# Reading a nanobody interface, one question at a time

**Q:** What is the target, and what binds it?

A: The target is an S1 motif domain-containing protein from unclassified Streptomyces; the chain shown may be only one of its domains. The binder is a nanobody, a single antibody domain with three variable loops (CDR1 to CDR3) on a framework. Residues are numbered sequentially along each chain.

Target sequence: MFRNHQELDVTVIAVASVGSRVEVDGETGFIDQVKHPSWWDENCPPPEAGDRLHVVVLDASREEPRFSALQRDIDMGRHLRDTEARDHPGRAGTAPQKAGSGGSPHMDSSPAAELQIHSVEDGGATPAVCIVRCMGGVVRTGQRFTTPPAVAVTGDPVLLSLDWIKCYERTVDFIHPPWNAKVGLSGSGVNSLTRGIILTALADEGP

Starting nanobody: EVQLVESGGGLVQAGGSLRLSCVASGINLRYVSIAWYRQPPGNERDWVATIFGRGLDYADSVKGRFTVSRDNAKNTLYLQMNSLEPEDTATYYCWDHENLIWGQGTLVTVSS

In silico complex, binder last:
């Protein structure tokens, strides 16, 4: 059984466009393409079957566990294991600020947040689970999204709420370019989502 | 413990230039994604630019005027701001998305 933050050596057994299936001790797991160094470093060759990789467990609770071969994720896993193994001090960092919600004079002067659908992971779920890339602006949980009018040629409106954002299996309140994230999307038109669709955030409108 | 400390803010005339620094400790900037944000007076924090691995992304409003660079030996991220406009007036922050850490910010004021 794998545990979150555990480090392993795995072997790539199959490569797809969205990631690699890997194996260790007869168990299989998955490395998303953005969790392999080649996504971030053009001098790193893409994964191939037979490759041996050092990885960290990101999410052991899935039927097929998720791993990362990124050094930053491995380092974070080591940090989290070390913190759990020692007496736990209150390590409140600098006072983090939530994204400011001060009175804004003009909503239309802010750049609109944009998401591109990379894949639909579970379109039948509520909310639907998608992998997205932030293309512009700041994408925040609770925002509502639509397609641009030129894309919405059907009679079905697209009006979606962003229910949650997960980066590297950690829940976050917002993302910015170029982050990919797993998101929950719900609302009208969710069943029409496909790879490549661009969603644009709606400005908040008062009652 | 991860810390980000911004500096280099100040008062500058429109058309001028300024370079901001973000000194990191507790992380290696070579292998992490760090973003510059800015908060204009009375507004939300807006994304300015991100450095991630070898990649750089810029908000459209700053493309061609702002440049992000990194000095790995000093573990420092820079934001070179050229052709400054009054609309660039804001408190500028570094953001580490992986550790969820903000710096304390540095104020930039662009006078007309």
């Amino acid at each position: 059984m794998f545990r979150n933050h555990q480090e392993l050596d795995v072997t790539v057994i199959a490569v797809a466009s969205v990631g690699s299936r890997v194996e260790v001790d007869g168990e299989t797991g998955f490395i998303d393409q953005v969790k392999h160094p080649s996504w971030w470093d053009e001098n790193c060759p893409p994964p191939e079957a037979g490759d041996r990789l050092h990885v960290v467990v990101l999410d052991a609770s899935r039927e097929e566990p998720r791993f990362s071969a990124l050094q930053r994720d491995i380092d974070m896993g080591r940090h989290l294991r070390d913190t759990e193994a020692r007496d736990h001090p209150g390590r409140a960092g600098t006072a983090p600020q939530k994204a400011g919600s001060g009175g804004s004079p003009h909503m239309d002067s802010s750049p609109a947040a944009e998401l591109q659908i990379h894949s639909v992971e579970d379109g039948g779920a509520t909310p639907a689970v998608c992998i997205v890339r932030c293309m512009g602006g700041v994408v925040r949980t609770g925002q509502r999204f639509t397609t641009p009018p030129a894309v919405a040629v059907t009679g079905d409106p697209v009006l979606l709420s962003l229910d949650w954002i997960k980066c590297y299996e950690r829940t976050v309140d917002f993302i910015h370019p170029p982050w990919n994230a797993k998101v929950g999307l719900s609302g009208s038109g969710v069943n029409s989502l496909t790879r490549g669709i661009i969603l644009t955030a709606l400005a908040d409108e008062g009652p | 413990e991860v810390q980000l400390v911004e500096s280099g803010g100040g008062l500058v005339q429109a058309g001028g230039s300024l370079r901001l620094s973000c000194v990191a400790s507790g992380i290696n900037l070579r292998y992490v994604s760090i973003a510059w944000y800015r908060q204009p007076p009375g507004n939300e924090r807006d994304w300015v630019a991100t450095i991630f691995g070898r990649g750089l992304d810029y908000a459209d409003s700053v493309k061609g005027r702002f440049t992000v660079s990194r000095d790995n030996a000093k573990n420092t991220l820079y934001l070179q701001m050229n052709s400054l406009e009054p609309e660039d007036t804001a408190t500028y922050y570094c953001w580490d998305h992986e550790n969820l850490i903000w710096g304390q910010g540095t104020l930039v004021t662009v006078s007309s």

Q: How does the starting design sit?

A: In the model, CDR3 provides H97, which rests among the target's C167, V172, I175, H176 and W179, and E98, which forms a salt bridge with the target's R72. In CDR2, T50 hydrogen-bonds to the backbone of P177, while F52 lies against W40 and P178. The framework joins in: Y37 and W47 meet H176, and E44 pairs with R140.

Q: How should the answers be read?

A: Both structures and outcomes are computed, not measured, so every effect on binding is a prediction. Each variant is compared with the template, the best design so far; a variant that ranks better becomes the new template.

## 1. D57E

Q: Does D57E, at the end of CDR2, make this nanobody a weaker binder of the target?

A: No, a stronger one is predicted, and E57 enters the template. Both D57 and E57 only graze the target's P177 and P178, so the contacts say little about why. The substitution keeps the negative charge and lengthens the side chain by one carbon, which may suit this edge slightly better.

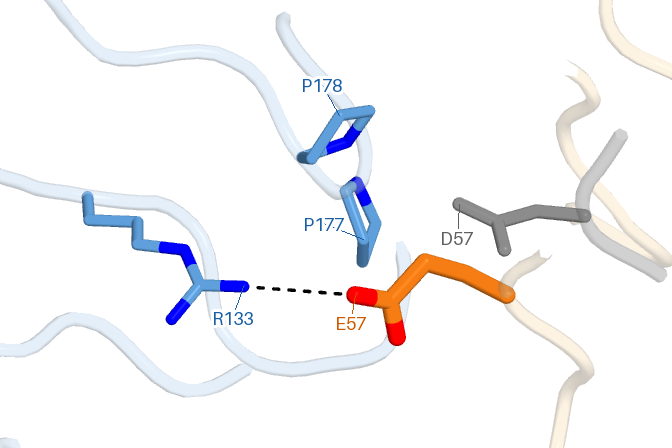
Close-up of D57E with target residues R133, P177 and P178; the old side chain is gray, the new one orange and the target blue. Throughout, dashed lines are the polar contacts of just the one model drawn; the text follows the consensus of the predictions, so the two can differ.

## 2. R30T and G55L

Q: Would the nanobody bind better or worse after R30T in CDR1 and G55L in CDR2?

A: Better, by prediction, and both substitutions are carried forward. R30 lightly touches the target's W40 and D41; T30 keeps only the faint touch on W40. G55 has no steady contact, whereas L55 lies against P178. The pose also shifts, and the binder's F52 now reaches W179. Leucine's greasy surface plausibly suits a proline, but the pair was tried together, so neither substitution can claim the gain.

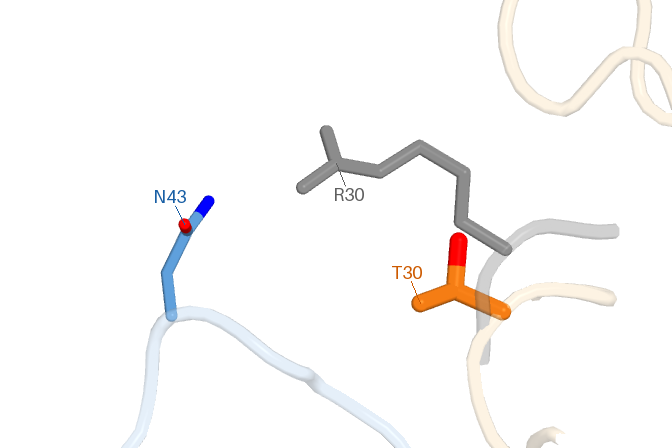
Close-up of R30T with target residue N43.

## 3. L29I and F52Q

Q: Do L29I in CDR1 and F52Q in CDR2 undermine what the template already does well against the target?

A: No, they are predicted to build on it, and both stay. Residue 29 has no steady target contact before or after. F52 spreads over V34, W39, W40, P178 and W179; Q52 keeps only W40 but gains a hydrogen bond from its backbone to W39. The binder's R54 also lets go of E42 in this model. Fewer contacts with a better ranking is a surprise that the contacts don't explain, and the pairing leaves the credit open.

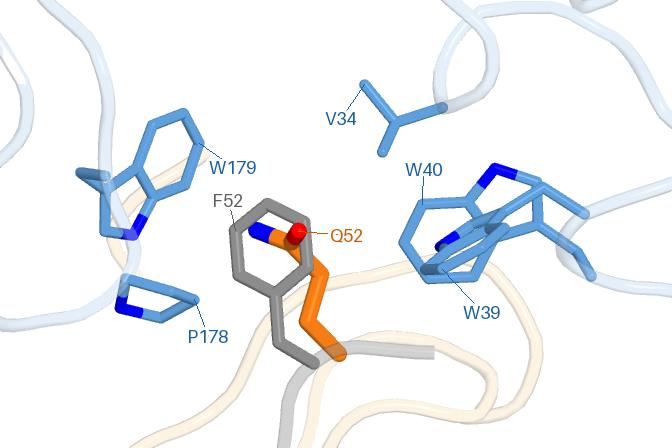
Close-up of F52Q with target residues V34, W39, W40, P178 and W179.

## 4. Y31W

Q: Does the nanobody bind the target better with Y31W, in CDR1?

A: Yes, better, according to the prediction, and W31 joins the template. Y31 sits against the target's W40, and its backbone hydrogen-bonds to R72. W31 keeps both contacts and adds P37, D41 and L70. The likely reason is size: tryptophan offers a broader aromatic surface to a largely greasy patch.

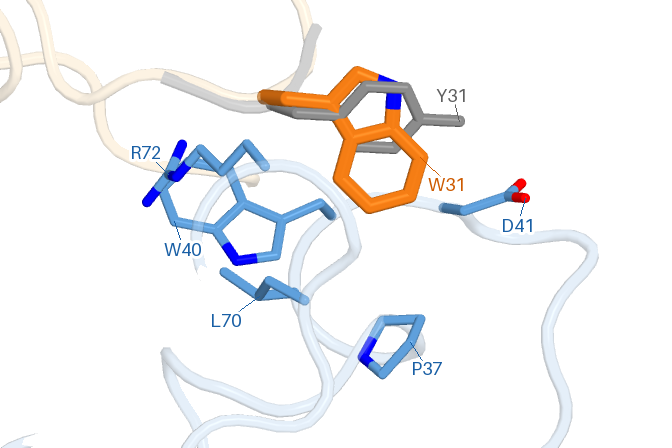
Close-up of Y31W with target residues P37, W40, D41, L70 and R72.

## 5. E57F

Q: Does E57F, in CDR2, make this nanobody a weaker binder of the target?

A: Yes, weaker, the model suggests, so E57 stays. By now E57 rests on P178, and F57 does too. But the pose shifts: the binder's L55 loses P178, while its L100 picks up R170. The new aromatic ring perhaps takes over a proline that leucine was already using, with little net gain.

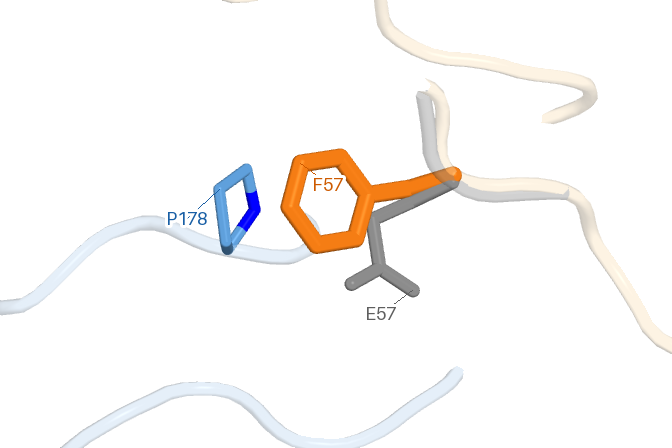
Close-up of E57F with target residue P178, the old binder laid onto the new pose.

## 6. W95Y

Q: Would the nanobody bind better or worse after W95Y, in CDR3?

A: Neither; predicted binding is about the same, and the template keeps W95. W95 lies against the target's F174, and Y95 touches both F174 and H176. Around it, H97 gains a hydrogen bond to the backbone of F174 and contact with its side chain but loses I175, while Y37 lets go of F174. Both residues are aromatic, which probably explains why the swap is tolerated.

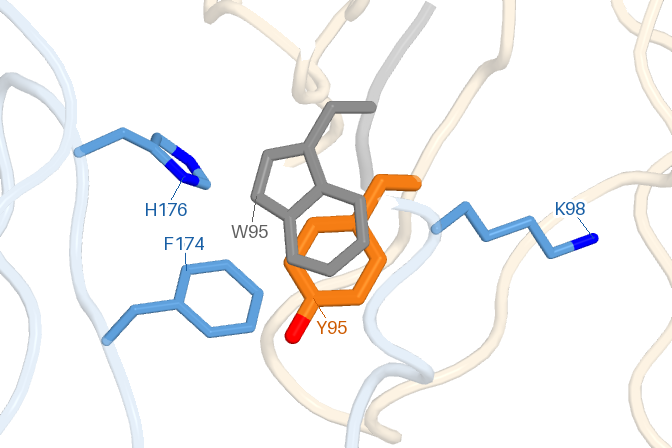
Close-up of W95Y with target residues K98, F174 and H176.

## 7. Q52W

Q: Does Q52W, in CDR2, undermine what the template already does well against the target?

A: Yes, it is predicted to undermine it, and Q52 stays. W52 keeps the backbone hydrogen bond to W39 and covers more of the target: V34, W39, W40, P178 and W179. Nearby, the binder's W31 trades D41 for R72, and R54 gains a backbone hydrogen bond with W39. More contact comes with a poorer ranking, and the contacts don't show why.

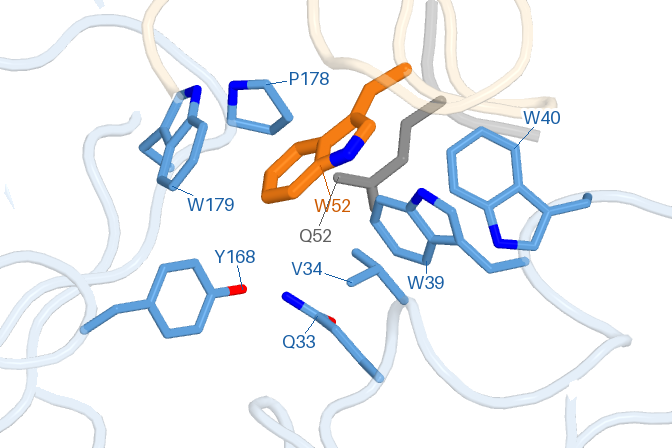
Close-up of Q52W with target residues Q33, V34, W39, W40, Y168, P178 and W179.

## 8. S33F and L100N

Q: Does the nanobody bind the target better with S33F in CDR1 and L100N in CDR3?

A: No, far worse by prediction; the template is unchanged. In the template, S33 sits against the target's W179, and L100 lightly touches R170 and V172. The model can't place this variant with confidence, so its new contacts can't be read. Phenylalanine is much bulkier than serine and may not fit, but L100N could equally be to blame.

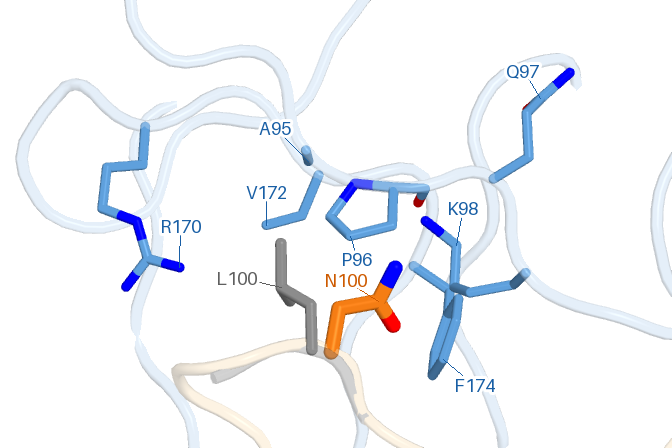
Close-up of L100N with target residues A95, P96, Q97, K98, R170, V172 and F174, the variant laid onto the earlier design's pose.

## 9. T30Y and S33F

Q: Do T30Y and S33F, both in CDR1, make this nanobody a weaker binder of the target?

A: Yes, much weaker in the prediction, and neither is kept. T30 only brushes W40, while S33 rests on W179. Again no trustworthy placement emerges. S33F has now appeared in two failing pairs, which makes its added bulk a suspect, though neither pair isolates it.

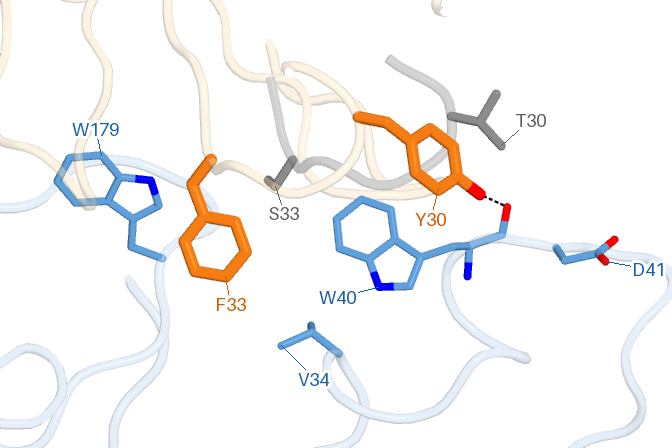
Close-up of S33F and T30Y with target residues V34, W40, D41 and W179.

## 10. E98F and L100G

Q: Would the nanobody bind better or worse after E98F and L100G, both in CDR3?

A: Far worse, apparently, on the computed ranking; the template stands. E98 forms a salt bridge with the target's R72, touches W179 and hydrogen-bonds to R170 through its backbone. L100 makes only faint contacts. Phenylalanine has no charge to offer R72, a plausible cause, but the pose is uncertain and L100G shares the blame.

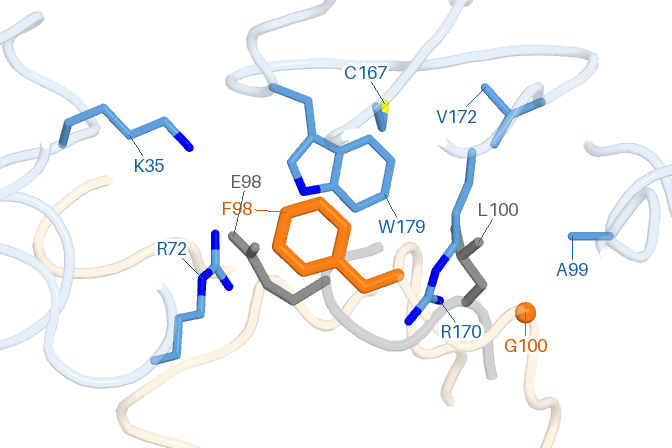
Close-up of E98F and L100G with target residues K35, R72, A99, C167, R170, V172 and W179.

## 11. T50L

Q: Does T50L, in CDR2, undermine what the template already does well against the target?

A: Yes, badly, the prediction says, so T50 remains. T50 touches H176 and P178, and its side chain hydrogen-bonds to the backbone of P177. Leucine's side chain can't form that bond, which probably matters here. This is a single substitution, so the loss is its own, although the model finds no reliable pose for L50.

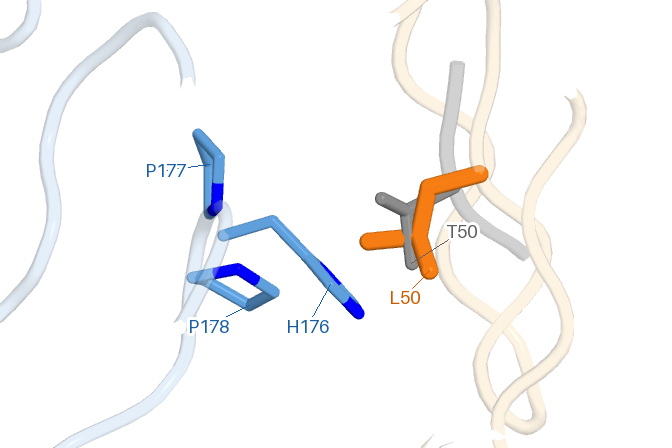
Close-up of T50L with target residues H176, P177 and P178.

## 12. G53T and R54Y

Q: Does the nanobody bind the target better with G53T and R54Y, neighbors in CDR2?

A: No, far worse by prediction, and both are dropped. G53 barely meets W39 and W40, and R54 lies against E42. In a shifted pose, T53 hydrogen-bonds to K35 and touches D73, while Y54 reaches M76. Elsewhere, W31 gives up W40 and D41 for L58, L55 gains W40, and D46 loses its hydrogen bond to S110. The new contacts seem not to repay the old ones; which substitution causes the shift is unknown.

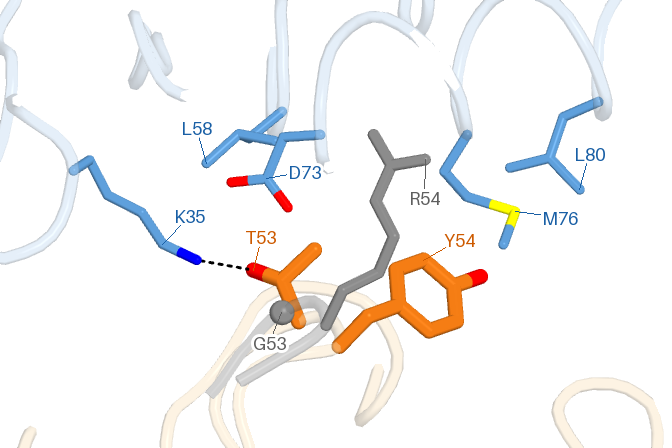
Close-up of R54Y and G53T with target residues K35, L58, D73, M76 and L80, the old binder laid onto the new pose.

## 13. V32T and Q52Y

Q: Do V32T in CDR1 and Q52Y in CDR2 make this nanobody a weaker binder of the target?

A: Yes, far weaker as predicted, and the template holds. Residue 32 brushes W40 and R72 either way. Y52 keeps the backbone hydrogen bond to W39 and adds V34, P178 and W179 to W40. The contacts don't account for so large a drop, and the pair can't be separated.

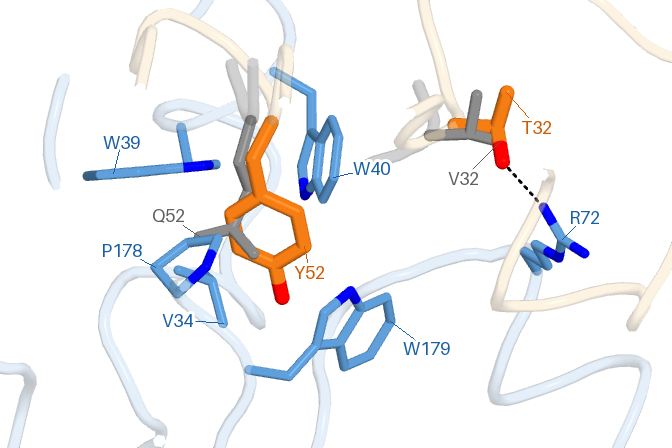
Close-up of Q52Y and V32T with target residues V34, W39, W40, R72, P178 and W179.

## 14. Q52F

Q: Would the nanobody bind better or worse after Q52F, which restores the starting residue in CDR2?

A: Far worse, on the model's reckoning, so Q52 stays. F52 touches V34, W40, P178 and W179, keeps its backbone hydrogen bond to W39, and R54 gains one there too. Here residue 52 changes alone, so the preference for glutamine over phenylalanine is clear in this template, even though the contacts don't reveal its cause.

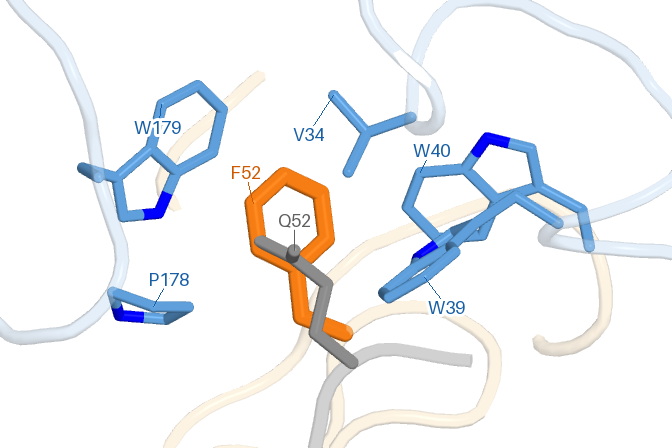
Close-up of Q52F with target residues V34, W39, W40, P178 and W179.

## 15. G53W and E98D

Q: Do G53W in CDR2 and E98D in CDR3 undermine what the template already does well against the target?

A: Yes, severely, by prediction, and neither is adopted. G53 makes only slight contact with W39 and W40, while E98 holds R72, R170 and W179. Aspartate keeps the charge but is one carbon shorter, so it may reach R72 less well; tryptophan may be too large for glycine's place. No dependable pose exists to decide between them.

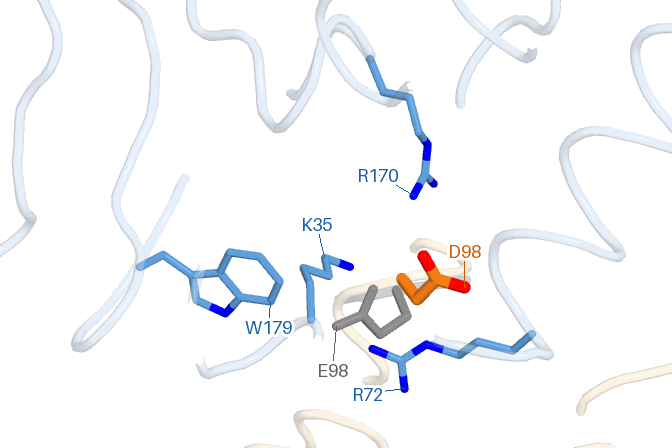
Close-up of E98D with target residues K35, R72, R170 and W179, the variant laid onto the earlier design's pose.

## 16. R54S

Q: Does the nanobody bind the target better with R54S, in CDR2?

A: No, about the same is predicted, and the template keeps R54. R54 lies against E42. In a different pose, S54 instead touches R72 and D73, and hydrogen-bonds to D73 through both backbone and side chain. The small polar residue seems to find replacement partners, so the arginine looks dispensable.

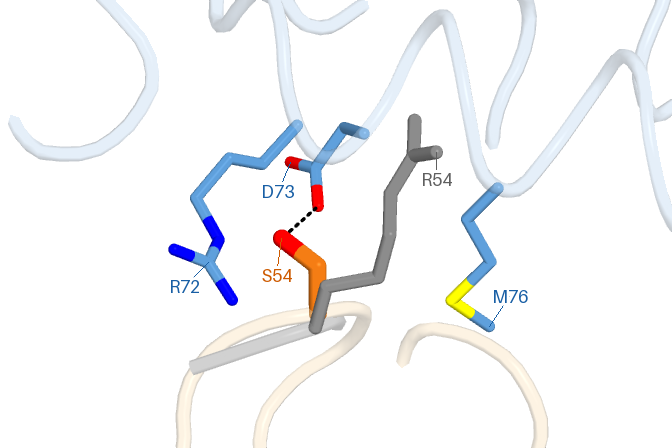
Close-up of R54S with target residues R72, D73 and M76, the old binder laid onto the new pose.

## The best design

Q: Which design is best overall?

A: The template set by Y31W, which also carries D57E, R30T, G55L, L29I and F52Q. It is predicted to bind far better than the start, with a confidently modelled interface.

Final sequence: EVQLVESGGGLVQAGGSLRLSCVASGINITWVSIAWYRQPPGNERDWVATIQGRLLEYADSVKGRFTVSRDNAKNTLYLQMNSLEPEDTATYYCWDHENLIWGQGTLVTVSS

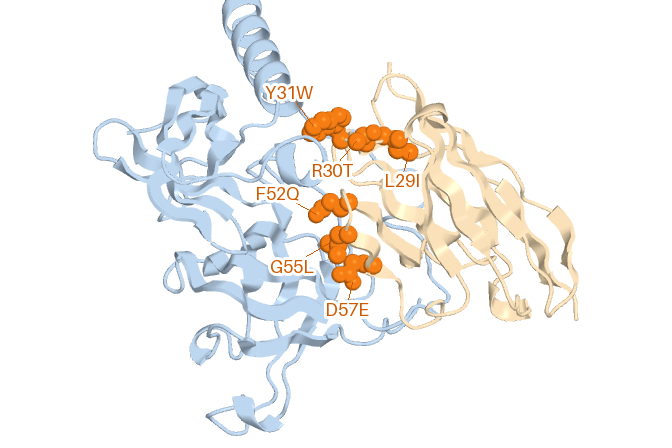
The whole final complex, target pale blue and binder pale orange, with side chains that differ from the start as orange spheres.

## What this target wants from a binder

Q: Which positions carry the interface, and what does each need?

A: The predictions favor a broad aromatic at 31, over P37, W40, D41 and L70, and threonine at 50, where a hydrogen-bonding side chain meets P177. They favor glutamine at 52 over phenylalanine or tryptophan, for reasons the contacts leave open, and glutamate at 57 over aspartate or phenylalanine. Position 95 accepts tryptophan or tyrosine against F174. Leucine at 55 fits P178, though its benefit was never isolated from R30T.

Q: What should be avoided?

A: The predictions disfavor trading T50 for a greasy side chain, or Q52 for an aromatic in search of more contact. Keeping E98 for R72, a small residue at 33 and glycine at 53 also looks prudent, but those warnings come only from paired substitutions. Position 54 is more forgiving: serine does about as well as arginine, while tyrosine failed only alongside G53T. The framework contacts from Y37, E44, R45 and W47 were never varied, so their importance remains an inference from the model.